# Fitting a nanobody to a BolA family regulator

How can a protein grip a surface where greasy side chains lie among positive charges, beside a strand with backbone groups to pair and a cluster of histidines? That was the problem posed by this site on a BolA family transcriptional regulator from Rhodobacterales.

The target sequence, possibly one domain of the protein: MQVRLIIQNKLEKVFKPHTLNVIDESYKHVGHIGYRPEGETHFRVEMKSTAFKGLNRLEMQRQVFKVLKNEMNNQIHALSLHLSE

The starting nanobody: QVQLQESGGGLVQAGGSLRVSCAASGRSSSTYNIAWFRQAPGKEREFLAAMIVDVFTRYGDSVRGRFTISRDYAKNSVDLQLDGLRPEDTAVYYCAAGDGGHYSIYAEEYKYWGQGTQVTVSS

Predicted structure:
Amino acid sequence: MQVRLIIQNKLEKVFKPHTLNVIDESYKHVGHIGYRPEGETHFRVEMKSTAFKGLNRLEMQRQVFKVLKNEMNNQIHALSLHLSE
Amino acid sequence: QVQLQESGGGLVQAGGSLRVSCAASGRSSSTYNIAWFRQAPGKEREFLAAMIVDVFTRYGDSVRGRFTISRDYAKNSVDLQLDGLRPEDTAVYYCAAGDGGHYSIYAEEYKYWGQGTQVTVSS
Repeated sequence: MQVRLIIQNKLEKVFKPHTLNVIDESYKHVGHIGYRPEGETHFRVEMKSTAFKGLNRLEMQRQVFKVLKNEMNNQIHALSLHLSE
Repeated sequence: QVQLQESGGGLVQAGGSLRVSCAASGRSSSTYNIAWFRQAPGKEREFLAAMIVDVFTRYGDSVRGRFTISRDYAKNSVDLQLDGLRPEDTAVYYCAAGDGGHYSIYAEEYKYWGQGTQVTVSS
């Protein structure tokens, strides 16, 4: 299963967002040591969810990093988060 | 804005241990992802470890099992325990900070850097 889809499925399950975009941005990093031509190492997550109600930005980020822990240890080399309720 | 200061480097014999510290000032270091890199002469900076906010750690393949990253709340620092040191670990050790919304294993993606601390391992 593609890493992008794994991320998307995990975030959908936990946060049930009304807006979710998981974007593979690996093409912006061609030339890095360790670059993989198949991509799926750099992601941008844009997510809006009422699960974030009452949370500040750090608390939202904390929850997302916890959900994606396994992927952060393996396939994800860089991750950018854009989160709101 | 965060300012970073490394400390704890020095000279150690092979097989020995050192603890290097990354002290943050300005904003609390808990609001930033802190990563450790090292750079040997003539080489590019190598990713060693990251403390992602306060919930997750990641290690580079070359140091997994030997180095341990941890947070010291009393000193407001992120420390890297270097165990089983070898001459090839000789390098300047740097800490770097990103905001809590961005994480990377690539040095060029970090904005804030310390000045580095020299670790020299003799045979």

Every structure and binding effect described here was predicted by computation, not measured. Numbering runs sequentially along each chain rather than by an antibody scheme.

In the starting model, the binder's CDR2 loop lay against the target's helical face, while CDR3 paired with the strand and reached the histidines. Each mutant was made from, and compared with, the best design so far, which we will call the working design.

## S30I/G101I

Binder S30, in CDR1, had no steady contact, while G101, in CDR3, shared a backbone hydrogen bond with target L81. The calculation rated the mutant about the same, so it was not kept. I30 stayed unengaged, and I101 traded that bond for packing against target L79. Other packing appeared as polar contacts disappeared, so gains and losses may have cancelled.

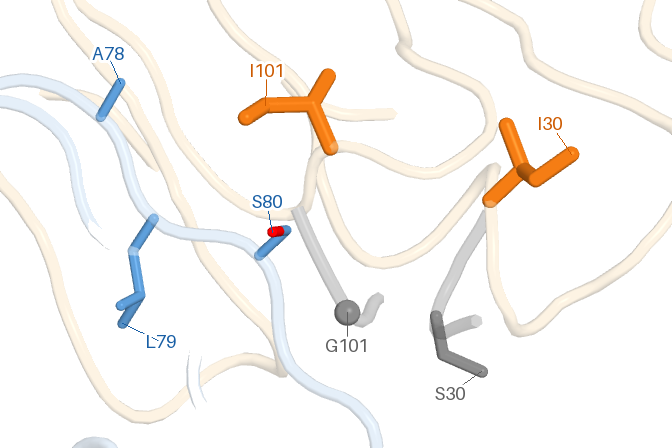
G101I and S30I near target A78, L79 and S80, with the old binder laid onto the new pose, old side chains gray, new ones orange and target residues blue. In every panel, a dashed line is a polar contact in that particular model; the text follows the consensus of the predictions, so the two can differ.

## E108S

Further along CDR3, E108 rested against target H32 and hydrogen-bonded to it. Serine left the score essentially unchanged. It made no lasting contact, suggesting that the glutamate had contributed little.

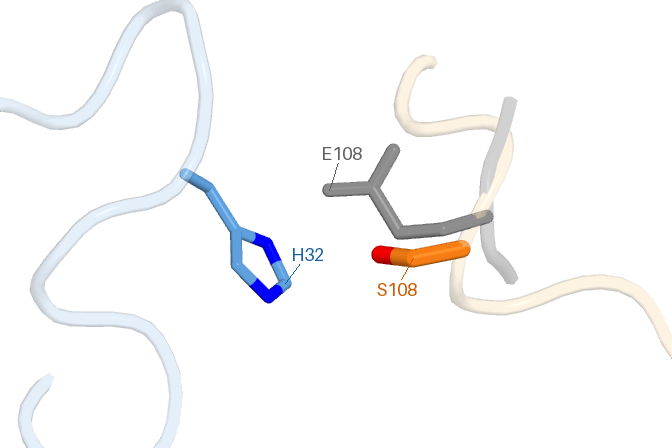
E108S beside target H32.

## S30T

Here the binder's unengaged S30 became threonine. The mutant was neither favored nor disfavored. T30 found no steady partner either, as expected outside the interface.

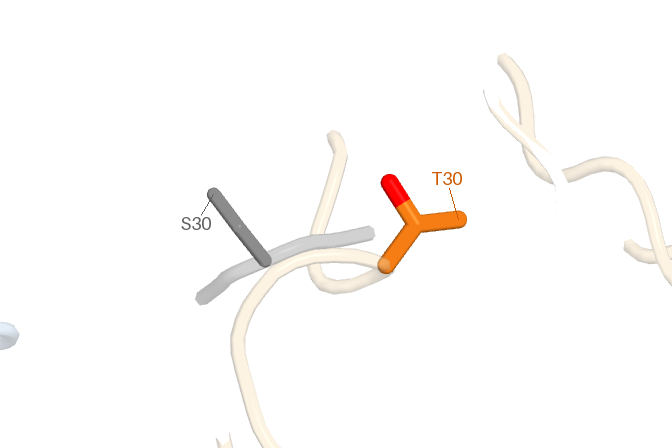
S30T, with the old binder laid onto the new pose and no target residue near enough to draw.

## Y106K

In CDR3, Y106 nestled against target H32, H42 and H77, hydrogen-bonding to the last. Lysine was inferior by the score and was dropped. It only grazed target H29 and H42, so a slender, charged chain probably covered the histidines poorly.

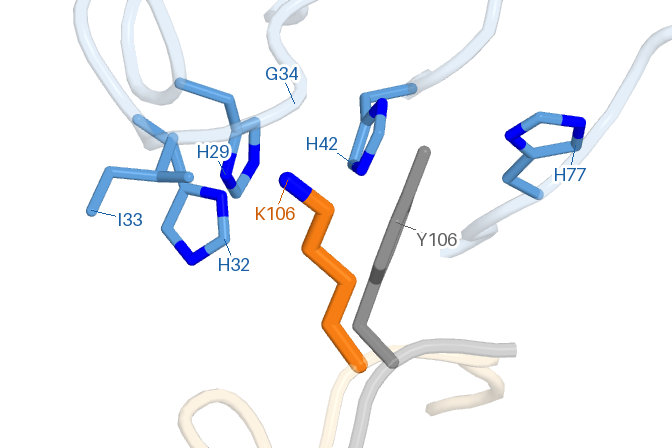
Y106K among target H29, H32, H42 and H77.

## R58D

What about reversing a charge? Binder R58, in CDR2, hydrogen-bonded to the backbone of target M72, N74 and I76 and leaned on N73. The calculation had no real preference, and arginine stayed. Aspartate merely brushed target M72 and N73, but new helix contacts from binder Y32 and V53 may have compensated.

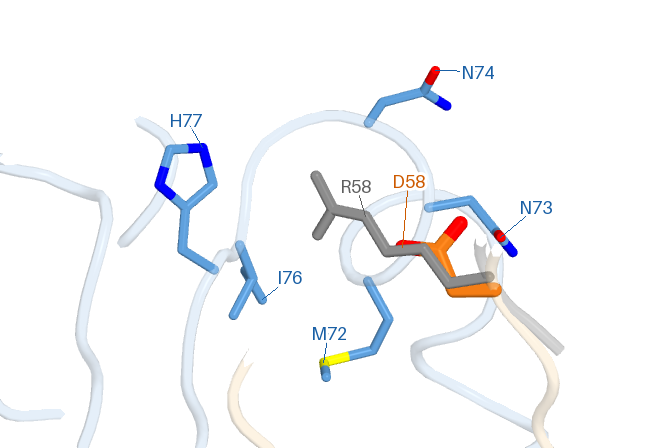
R58D near target M72, N73, N74 and I76.

## E108N

Binder E108, the partner of target H32, now became asparagine. This mutant scored about level with the working design. N108 kept a hydrogen bond to that histidine without the packing, and the negative charge again seemed dispensable.

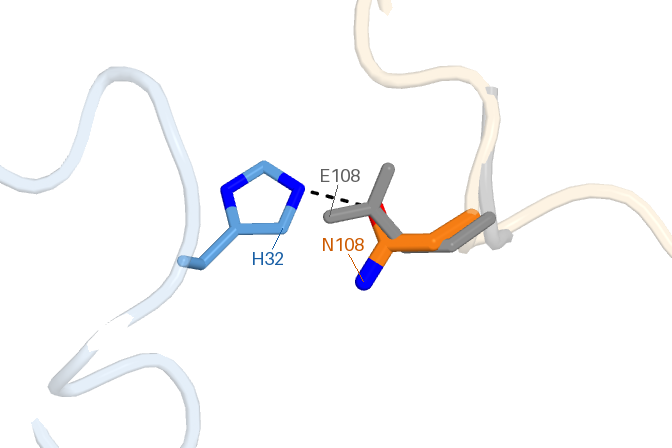
E108N beside target H32.

## G101L/Y106F

Binder G101 had paired with the backbone of target L81, and Y106 had sat among the histidines. The calculation disfavored the double mutant. L101 lost the backbone bond and touched target Q61, while F106 kept the histidine packing but had no hydroxyl for target H77. Either missing bond could have mattered.

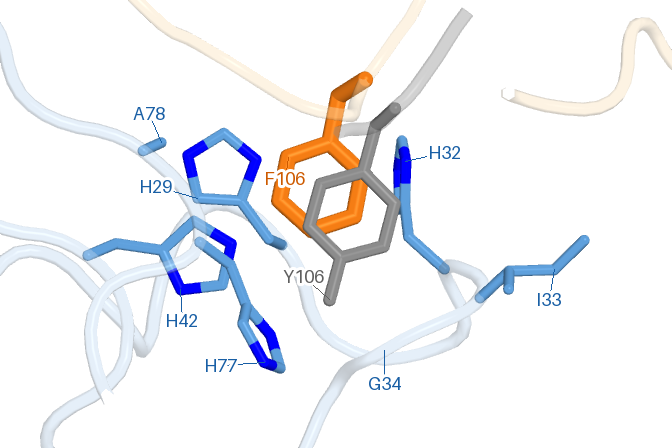
Y106F with target H32, H42, H77 and their neighbors.

## Y103R

In the middle of CDR3, Y103 lay against target M72 and H77 and paired its backbone with L79. Arginine was far inferior by the score. No reliable pose emerged, so we can only infer that a charge suited this largely nonpolar spot badly.

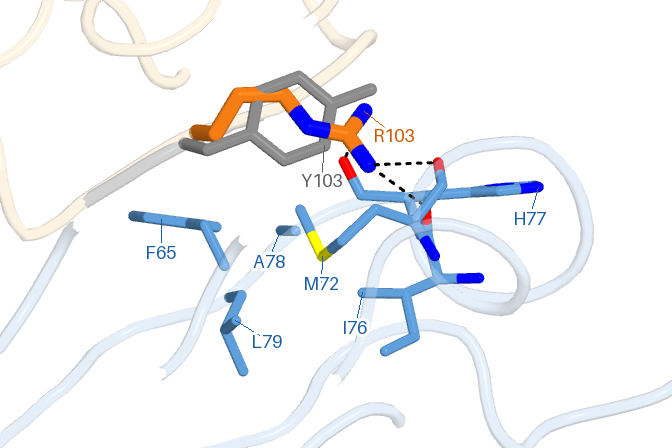
Y103R with target F65, M72, H77 and L79.

## Y106M

Methionine replaced binder Y106, the ring against target H32, H42 and H77. The result was roughly a tie, and tyrosine remained. M106 packed against target H29, H32 and H42, while binder V53 and Y103 gained helix contacts. Apparently an uncharged chain could serve here without a ring or hydroxyl.

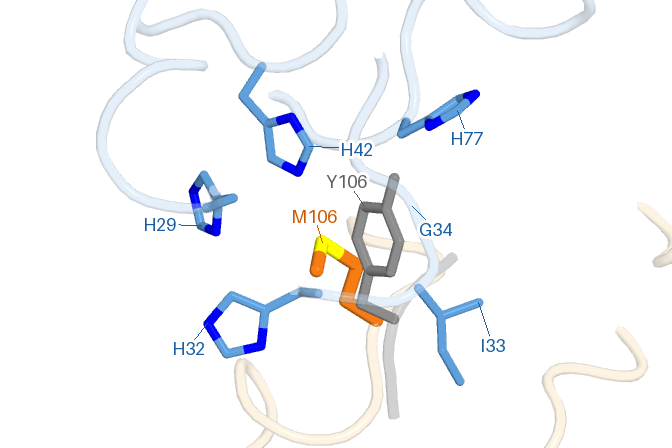
Y106M among target H29, H32, H42 and H77.

## H102N/S104L

Both of these CDR3 positions faced the strand, where H102 hydrogen-bonded to target S80 and S104 touched target A78. The pair was strongly disfavored by the calculation. The binder could not be placed with confidence. Leucine may have crowded the strand, but its effect could not be separated from that of asparagine.

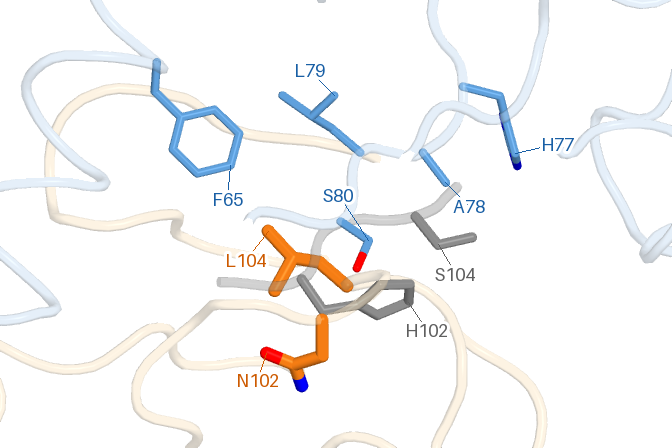
H102N and S104L near target A78, L79 and S80.

## S104W

This time binder S104, the neighbor of target A78, changed alone. By the score, tryptophan was greatly inferior. It reached target F65, M72, A78 and L79, but the pose shifted, costing binder D54 its salt bridge and V55 its packing. Despite some new contacts, the bulky ring seemed to fit only by disturbing CDR2.

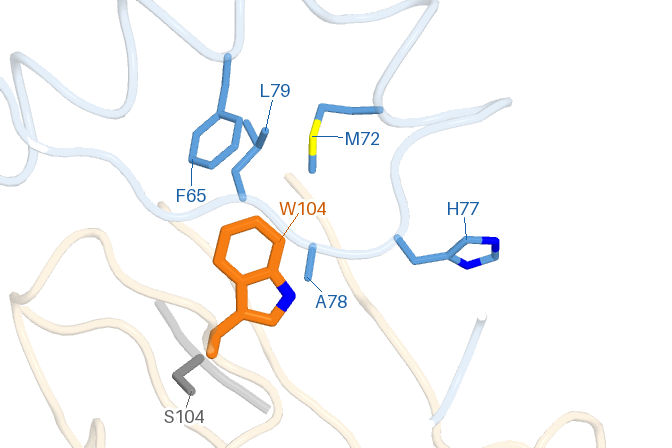
S104W with target F65, M72, A78 and L79, the old binder laid onto the new pose.

## D54H

In CDR2, D54 formed a salt bridge with target R62. Histidine made little difference to the score and was not adopted. It only skimmed target L58 and R62, while binder F56 moved from target M72 and N73 toward F65 and K66. That rearrangement may have offset the lost bridge.

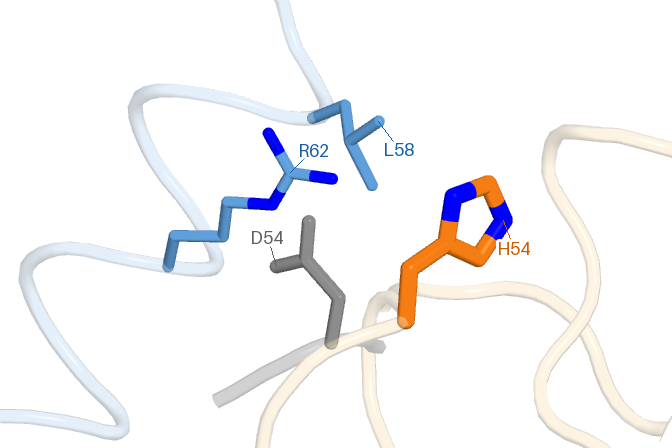
D54H beside target L58 and R62.

## D54N/Y106R

This mutant altered both the binder's salt bridge to target R62 and its tyrosine among the histidines. It proved inferior by the score. N54 made only glancing contact, and R106 retained packing with target H42 alone. The earlier single mutants pointed suspicion at the positive charge at 106, without proving it responsible.

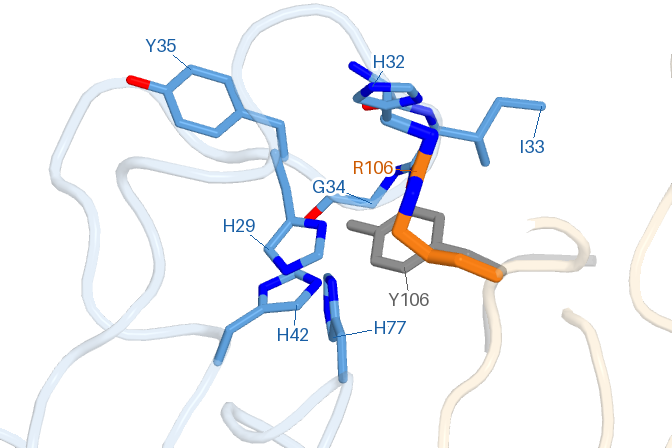
Y106R among target H29, H32, H42 and H77.

## G101Y/Y106F

Binder G101, bonded to target L81, became tyrosine, while Y106, bonded to target H77, became phenylalanine. The combination was disfavored by the calculation. Y101 kept the backbone bond and added packing against target R57, and F106 still covered the histidines. Both F106 mutants lacked the hydroxyl bond, a plausible shared cost, although methionine had managed without it and Y106F was never tested alone.

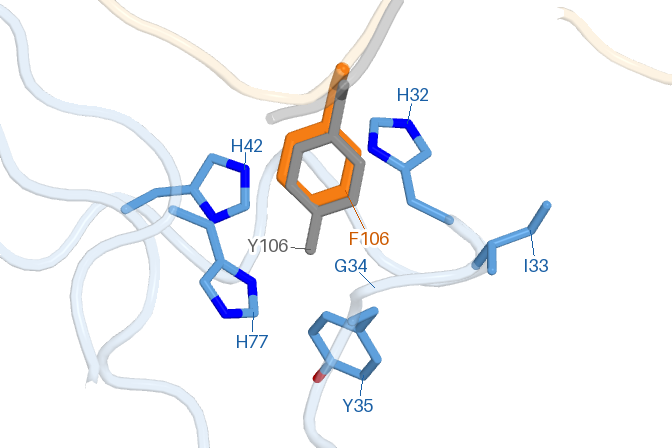
Y106F with target H32, G34, H42 and H77.

## F56V

In CDR2, F56 lay across target K69, M72 and N73. Valine was superior by the score, and this mutant became the working design. V56 settled against target F65 and K69, while binder Y103 lost its contact with target H77. A compact, branched side chain probably fitted this part of the helix better than the ring had.

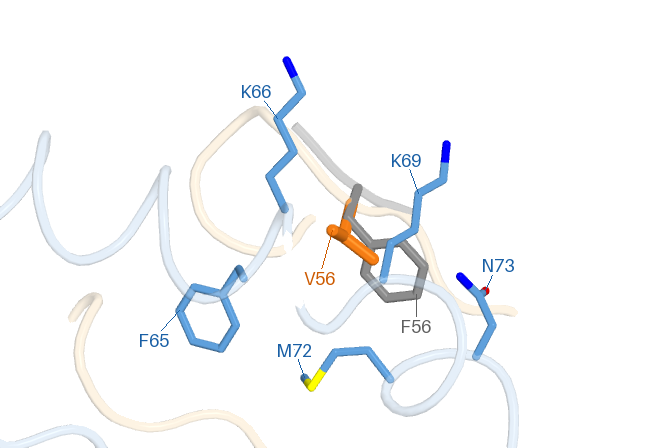
F56V with target F65, K66, K69, M72 and N73.

## H102Y/Y103F

With V56 in place, binder H102 hydrogen-bonded to target S80, and Y103 touched target F65 and M72 while pairing with L79. The calculation favored the double mutant, and both mutations were carried forward. Y102 lay over target L79 and S80, and F103 kept its predecessor's contacts and added target H77. Binder V53 and T57 gained backbone hydrogen bonds to target R62 and N73, although R58 and S104 gave up contacts. Broader nonpolar coverage may explain the gain, but neither mutation could be credited alone.

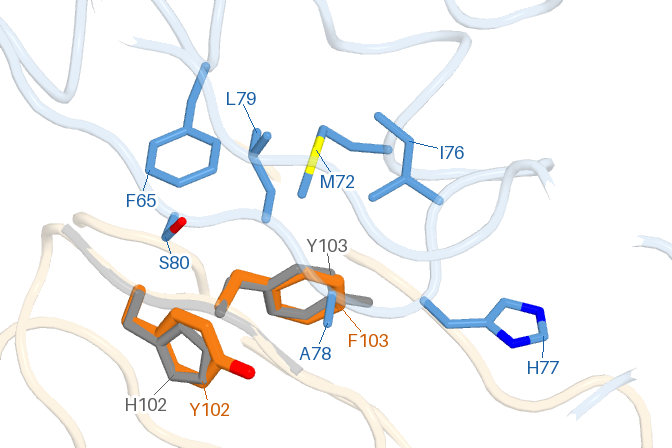
H102Y and Y103F with target F65, M72, H77, L79 and S80.

## I34V/V53L

Binder I34, in CDR1, had no steady contact, whereas V53, in CDR2, touched target L58, R62 and F65. The mutant came out about even and was set aside. V34 remained unengaged, and L53 exchanged target L58 for Q61 and lost its backbone bond to R62. Contacts gained elsewhere in CDR2 may have balanced this.

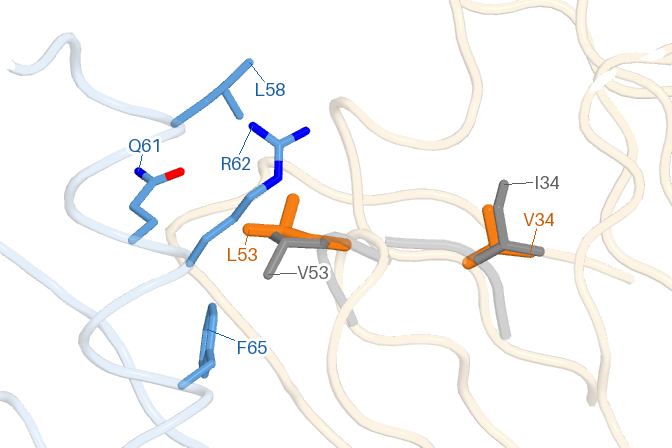
V53L and I34V, with target L58, Q61, R62 and F65.

## Y102V/F103Y

Binder Y102 covered target L79 and S80, and F103 met target F65, M72 and H77. The calculation heavily disfavored this mutant. V102 scarcely reached the strand, Y103 lost target F65 and H77 while gaining A78, and the recently acquired CDR2 backbone bonds vanished. Since tyrosine had served at 103 before, the short valine was the likelier cause.

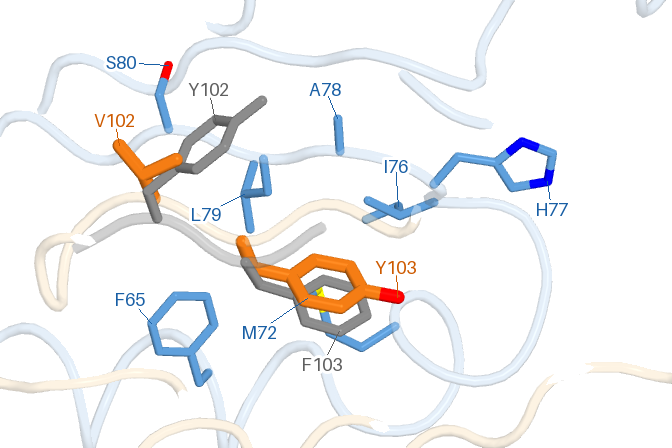
Y102V and F103Y with target F65, M72, A78, L79 and S80.

## D99G

In the working design, D99 of CDR3 formed a salt bridge with target R57. The score hardly moved with glycine, so aspartate stayed. G99 had no steady partner, while binder E109 gained a hydrogen bond to target H29. The bridge was perhaps worth little, or easily compensated.

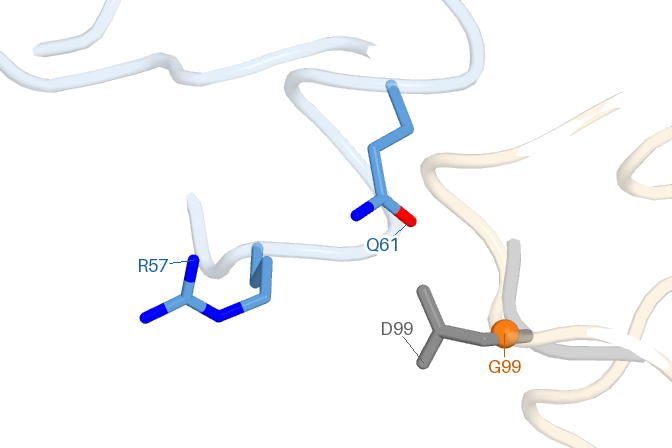
D99G near target R57 and Q61.

## F56V/H102Y/Y103F and what the target wanted

The best design overall carried F56V/H102Y/Y103F. It was far superior to the start by the score, and its interface was predicted with confidence.

Its sequence: QVQLQESGGGLVQAGGSLRVSCAASGRSSSTYNIAWFRQAPGKEREFLAAMIVDVVTRYGDSVRGRFTISRDYAKNSVDLQLDGLRPEDTAVYYCAAGDGGYFSIYAEEYKYWGQGTQVTVSS

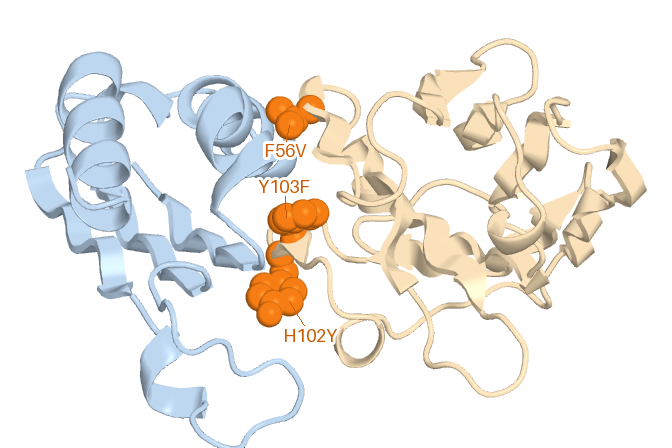
The whole final complex, with the target pale blue, the binder pale orange and the side chains that differ from the start as orange spheres.

So what should we offer this target? On the helical face, the predictions favored compact hydrophobic side chains, with binder I52, V53, V55 and V56 around target F65 and the neighboring arginine and lysines. Along the strand and adjoining loop, they favored backbone pairing through binder 101, 103 and 105, with the aromatic pair Y102 and F103 covering the target from S80 across to M72. At 106, tyrosine or methionine suited the histidines.

The calculation was largely indifferent to removing the charge singly at binder 54, 58, 99 or 108. It argued against a positive charge at 103 or 106, bulk at 104 and, less certainly, a small side chain at 102. Predicted binding seemed to depend more on well-fitted, uncharged side chains around a paired backbone than on any one salt bridge.